# Shaping a nanobody to a molybdopterin biosynthesis protein

A proline sits at the end of a strand on the surface of a molybdopterin biosynthesis protein from Corynebacterium. Around it lie hydrophobic side chains, a helix bearing an arginine, and acidic loops. This patch is the target of a 116-residue nanobody.

Target sequence: MIGPENCNSVSEPIAYVIILAGGRSSRMGYDKAQVMVDGRRLIDLCLESIASVHAHPIVVSGQDLQLTAAVTQVMEEPAFGGPVAGIAAGMRCCDTKAGLIGVIAVDAPRSGNYLNQLRRVVLTHPEVGVAHAVVEGYDQPLLAVWRYEALTQALHALGSPRNVAAKRLLRSATTPVIAVPVDSSARDYDTVAELSALGRVRLR

Starting nanobody: QVQLVESGGGLVQPRGSLRLSCAASGFTFDLYTMSWYRQAPGKEREMVSTILIKSGDTNYSDSVKGRFTISRDNAKNTVYLHMNSLKPEDTAVYYCNAYSTTEKPWGQGTQVTVSS

Nothing here is measured: the structures are computed, and every effect on binding reflects how a structure prediction model judges the interface. Residues are numbered sequentially along each chain, without an antibody numbering scheme. Each mutant is built from, and compared with, the best design so far.

## T33D + K54R

The binder's T33, in CDR1, only grazes the target's A179 and P181. K54, in CDR2, rests on target H125 and forms a salt bridge with E127. What do an aspartate and an arginine do here?

Prediction: The mutant is far less likely to bind, by the model, which finds no convincing pose. A charge beside nonpolar residues may be costly, but either replacement could be responsible.

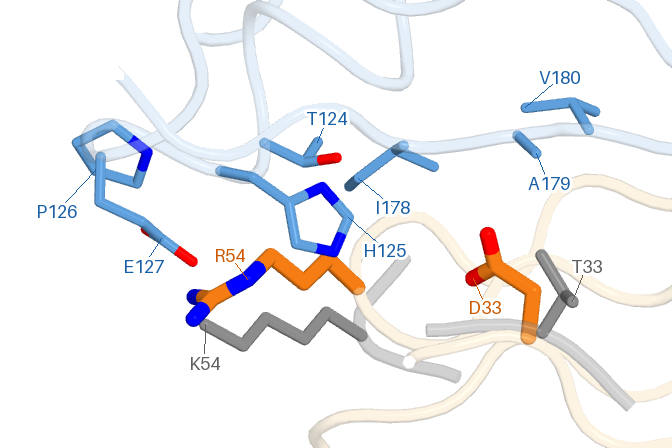
T33D + K54R laid onto the earlier pose near target H125, E127 and A179, with old side chains gray, new ones orange and target residues blue. Dashes in these pictures mark polar contacts in a single prediction; a bond that most other predictions lack is treated as absent in the text.

## Y32H + S55E

Binder Y32, in CDR1, lies against target H125 and I178, while S55, in CDR2, touches T124. How does the interface take a smaller ring and a longer, acidic side chain?

Prediction: A much stronger binder is expected, and both replacements are carried forward. H32 keeps the I178 contact. E55 lies along target V121 and T124 and hydrogen-bonds to T124 and H125, while binder L52, N59 and Y99 gain contacts too. Glutamate's reach plausibly secures the end of the helix, though its effect cannot be separated from that of H32.

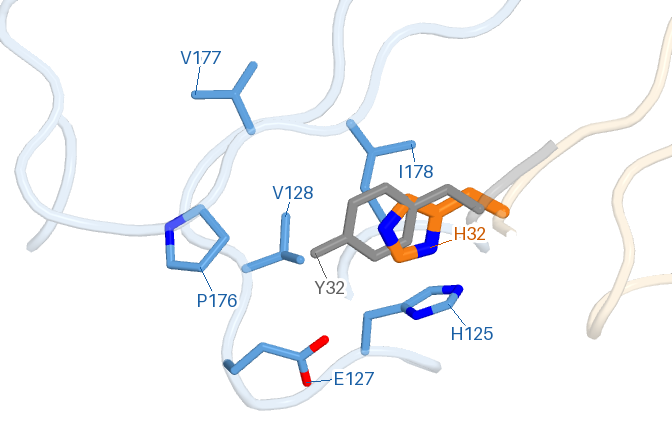
Y32H beside target H125 and I178.

## L52T

In CDR2, binder L52 sits against Q117 on the target's helix and V180 on its strand. Does a shorter, polar threonine suit that spot?

Prediction: Binding becomes far less likely, by the model, and no reliable pose emerges. Threonine is probably too short to span helix and strand.

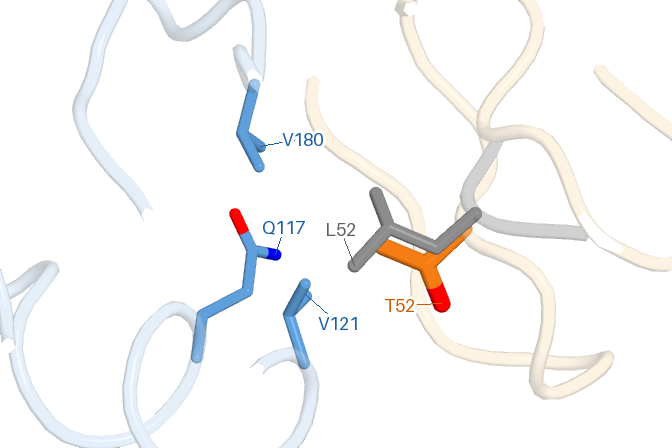
L52T laid onto the earlier pose, near target Q117, V121 and V180.

## K104R

In the best design so far, K104 of CDR3 only brushes the target's D139. What changes when arginine carries the positive charge?

Prediction: This mutant is expected to be a stronger binder and becomes the best design so far. R104 forms a salt bridge with D139, and binder T50 gains a hydrogen bond to the backbone of target P181. Arginine's broad guanidinium group likely meets the carboxylate more readily.

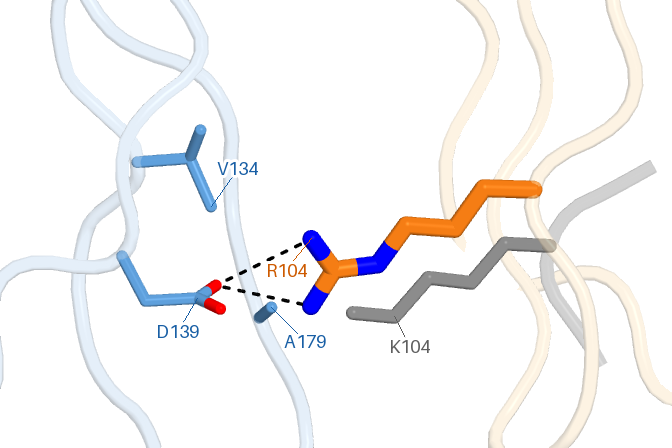
K104R with target V134, D139 and A179.

## E55R + D57S

Binder E55 lies along target R120, V121 and T124, hydrogen-bonding to T124, H125 and the R120 backbone. Its CDR2 neighbor D57 forms a salt bridge with R120. What follows when one acid turns basic and the other neutral?

Prediction: The model rates binding as much less likely and cannot place the nanobody with confidence. Together, the replacements remove R120's partner and bring a positive charge near it, which probably disfavors docking on the helix.

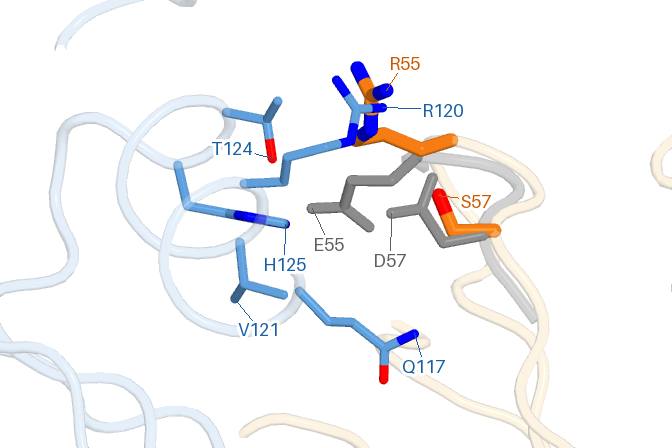
E55R + D57S laid onto the earlier pose, near target R120, T124 and H125.

## T33S + L52H

Binder T33 now rests on target P181, and L52 on Q117 and V180. How do a serine and a histidine fare in their places?

Prediction: Stronger binding is expected, so this pair is kept. S33 still touches P181. H52 retains leucine's contacts and adds a hydrogen bond to the P181 backbone, while binder T50 loses its own. In the framework, Y37 and M47 engage the target's E136–G137 loop, although the M47 contact with V182 and a K54 bond to the T124 backbone disappear. Histidine may help by combining bulk with hydrogen bonding, but serine could share the credit.

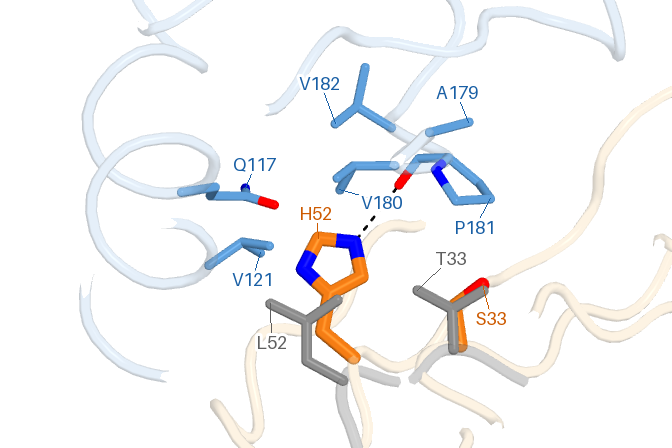
T33S + L52H around target Q117, V180 and P181.

## N59L + Y99M

Binder N59, in CDR2, touches target V182 and D183 and hydrogen-bonds to Q117 and the D183 backbone. Y99, in CDR3, covers V134, A179 and P181. Can two aliphatic side chains do these jobs?

Prediction: By the model, the pair is far less likely to bind, and its pose is uncertain. Leucine cannot make asparagine's hydrogen bonds and methionine lacks tyrosine's flat face; either loss might matter.

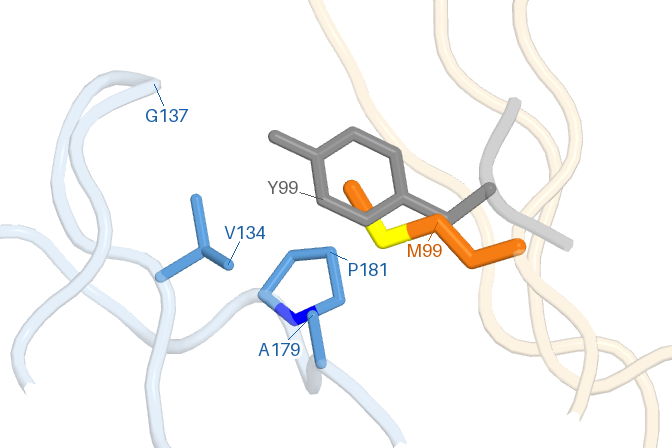
Y99M near target V134, A179 and P181.

## S33F + K54L

Binder S33 touches target P181, and K54 lies against T124 and H125. What happens when both become hydrophobic?

Prediction: Expect a much weaker binder. F33 reaches V180 as well as P181, and L54 touches T124 but not H125. The nanobody shifts, bringing H52 to target T124 and H125 while Y37 and M47 lose the E136–G137 loop. The large ring may push the binder out of place, though L54 could contribute.

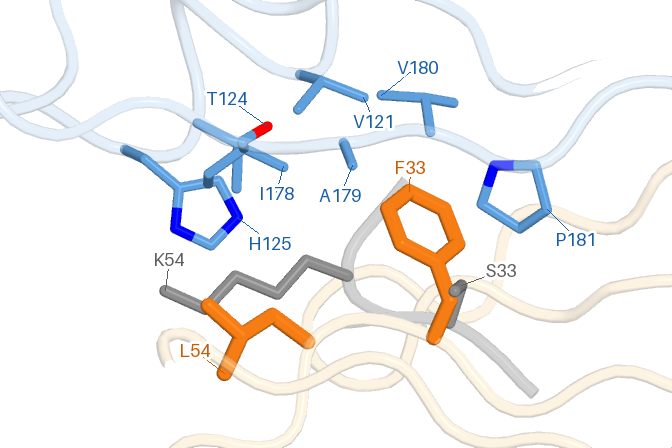
S33F + K54L with target T124, H125, V180 and P181.

## S33P

Here S33, the binder's contact with target P181, changes alone. How does one proline sit against another?

Prediction: Binding is far less likely, by the model, with no dependable pose. Proline restricts the backbone and has neither an amide hydrogen nor a hydroxyl, so it may distort CDR1.

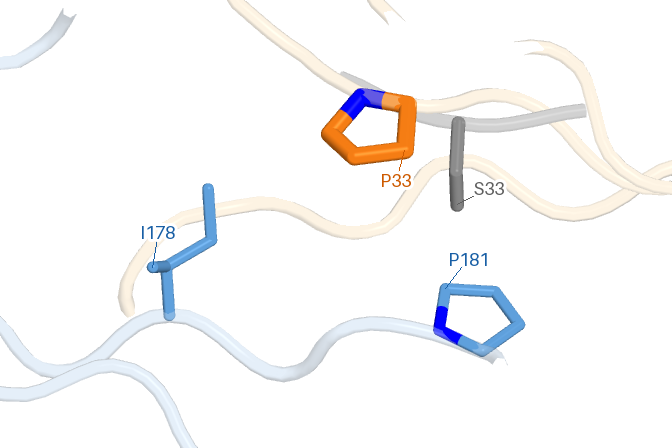
S33P laid onto the earlier pose, near target I178 and P181.

## S33I + E55N

Binder S33 meets target P181, while E55 runs along R120, V121 and T124 and hydrogen-bonds to T124. What comes of enlarging the first and shortening the second?

Prediction: The result is expected to be a far weaker binder. I33 touches V180 and P181, and N55 keeps the T124 hydrogen bond but not the packing along the helix. Binder H52 gains contact with H125, and the E136–G137 loop is again released. The resemblance to the F33 mutant suggests that bulk at 33 unsettles the fit, although asparagine's shorter reach may also count.

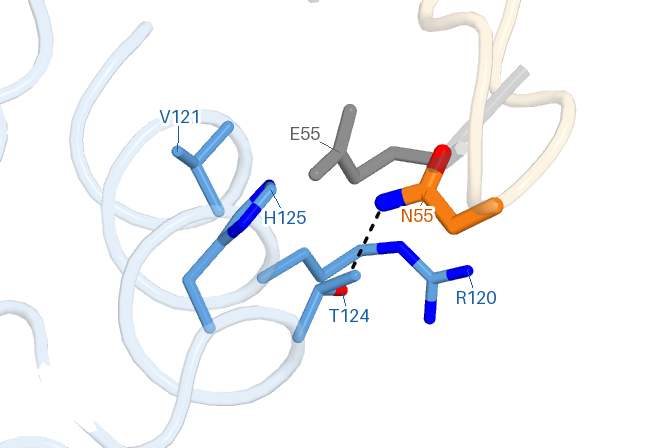
E55N beside target R120, V121, T124 and H125.

## S33A + R104K

Binder S33 rests on target P181, and R104 pairs with D139. What is the effect of removing the hydroxyl and returning to lysine?

Prediction: The model makes this mutant much less likely to bind. A33 still touches P181, and K104 holds the salt bridge and touches A179. Binder H32 gains contacts with target A179 and V180, but H52 loses its packing on Q117 and V180, and Y37 its hydrogen bond to G137. These mixed changes do not clearly explain so large a drop.

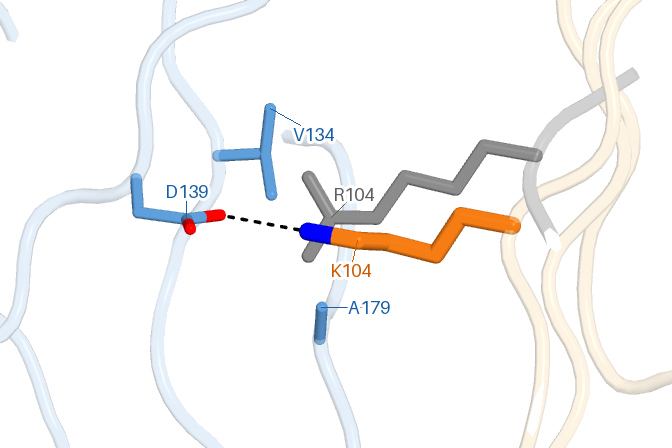
R104K with target V134, D139 and A179.

## E55S + R104S

Binder E55 lies on the target's helix from R120 to T124, and R104 bridges to D139. Is serine enough at both positions?

Prediction: A far weaker binder is expected, and the model settles on no trustworthy pose. Serine is short and uncharged, so the mutant probably loosens its hold on both sides of the site.

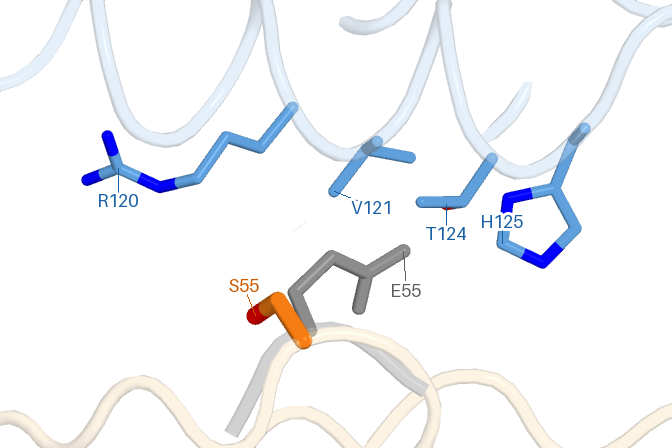
E55S laid onto the earlier pose, near target R120, V121, T124 and H125.

## N59M + Y99H

Binder N59 hydrogen-bonds to target Q117 and the D183 backbone, and Y99 spreads over V134, A179 and P181. How do methionine and a different ring compare?

Prediction: This pair is much less likely to bind, by the model, and its placement is unresolved. Methionine lacks the amide, and histidine is smaller and more polar than tyrosine. Either could account for the result.

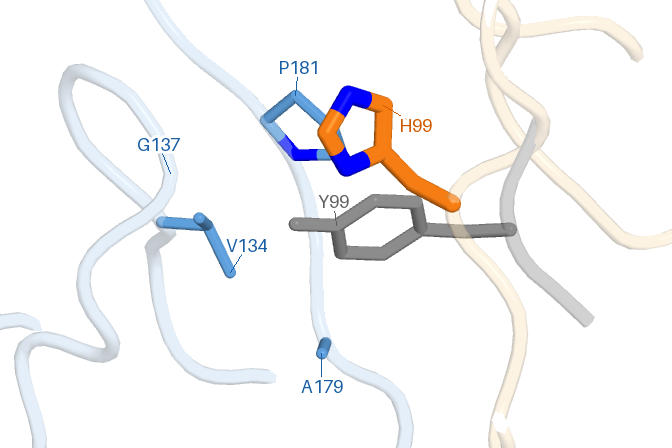
Y99H laid onto the earlier pose, near target V134, A179 and P181.

## D57A

Binder D57 touches target Q117 and forms the salt bridge with R120. What does trimming it to alanine do?

Prediction: Expected binding weakens sharply. A57 makes no lasting contact with the target. Binder H52 gains a hydrogen bond to Q117, but Y37 and M47 lose contacts with E136, and M47 with D183. With only one replacement made, this points to the salt bridge as an anchor for the wider interface.

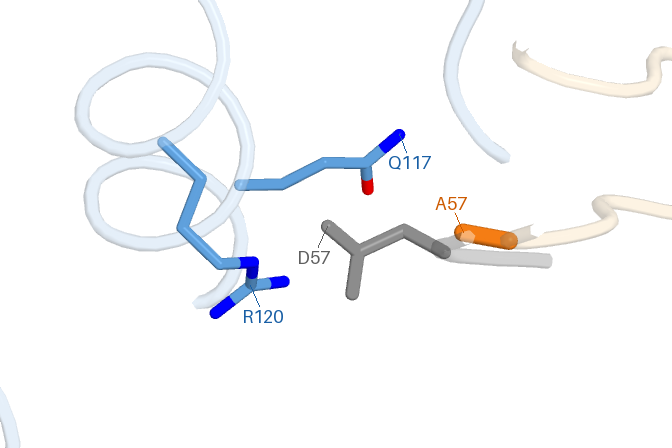
D57A beside target Q117 and R120.

## Y99G

Binder Y99 lies across target V134, A179 and P181. What happens with no side chain there at all?

Prediction: The nanobody is far less likely to bind, by the model, and has no well-defined pose. Glycine presumably leaves the hydrophobic patch uncovered and may also loosen CDR3.

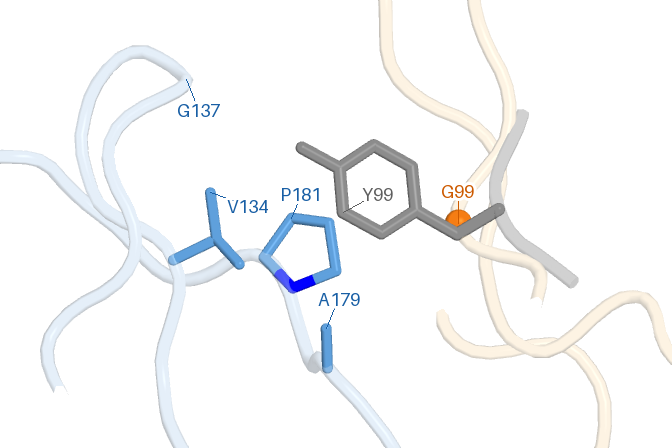
Y99G laid onto the earlier pose, near target V134, A179 and P181.

## R104L

Binder R104 forms its salt bridge with target D139. Does a hydrophobic leucine serve at this edge of the site?

Prediction: Much weaker binding is expected, with no credible pose. Leucine cannot pair with a carboxylate, which suggests that positive charge matters here.

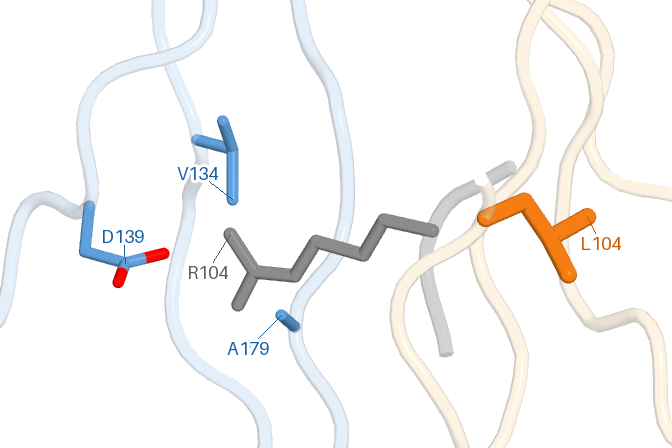
R104L laid onto the earlier pose, near target V134, D139 and A179.

## T58Q

Binder T58, between D57 and N59 in CDR2, only skims target Q117. What does a longer glutamine bring?

Prediction: The mutant is about as likely to bind as before, by the model, and the replacement is not kept. Q58 has no steady contact with the target, so this position probably contributes little.

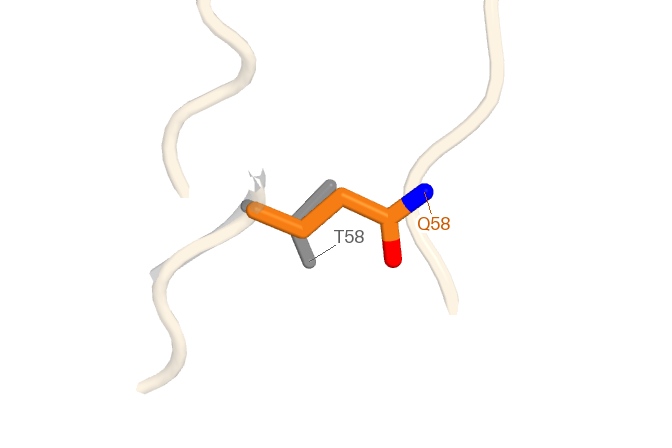
T58Q, with no target residue close enough to be drawn.

## What the target asks of a binder

The best design overall carries Y32H + T33S + L52H + S55E + K104R. It has a confidently modelled interface and is expected to be a far stronger binder than the start.

Final nanobody: QVQLVESGGGLVQPRGSLRLSCAASGFTFDLHSMSWYRQAPGKEREMVSTIHIKEGDTNYSDSVKGRFTISRDNAKNTVYLHMNSLKPEDTAVYYCNAYSTTERPWGQGTQVTVSS

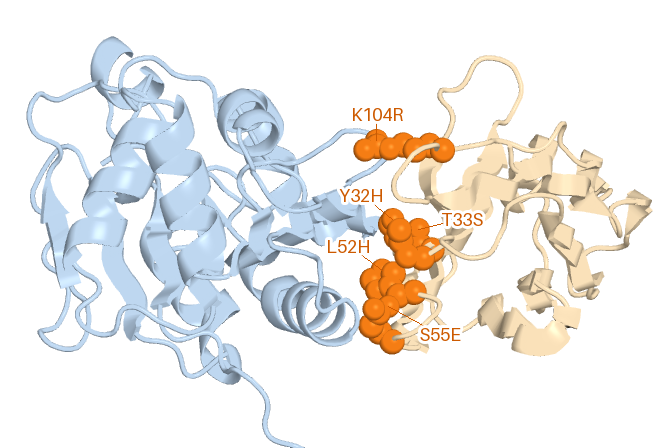
The final complex, with the target pale blue, the binder pale orange and side chains that differ from the start as orange spheres.

The predictions favor opposite charges at two edges of the site: binder D57 for target R120, and arginine at 104 for D139. Between them, they favor tyrosine at 99 over the V134, A179 and P181 patch, and a side chain at 52 large enough to span Q117 and V180, with histidine also bonding to the P181 backbone. Single replacements support the importance of all four positions.

With less certainty, since they change only in pairs, the predictions favor glutamate at 55 along the helix, asparagine at 59 for Q117 and the D183 backbone, histidine at 32 against I178, and a small hydroxyl-bearing residue at 33 against P181. Framework contacts from Y37 and M47 to the E136–G137 loop are also worth preserving, while position 58 tolerates glutamine.

The predictions disfavor proline at 33, threonine at 52, glycine at 99, and loss of charge at 57 or 104. Bulk or negative charge at 33 and positive charge at 55 also look risky, though each appears only alongside another replacement.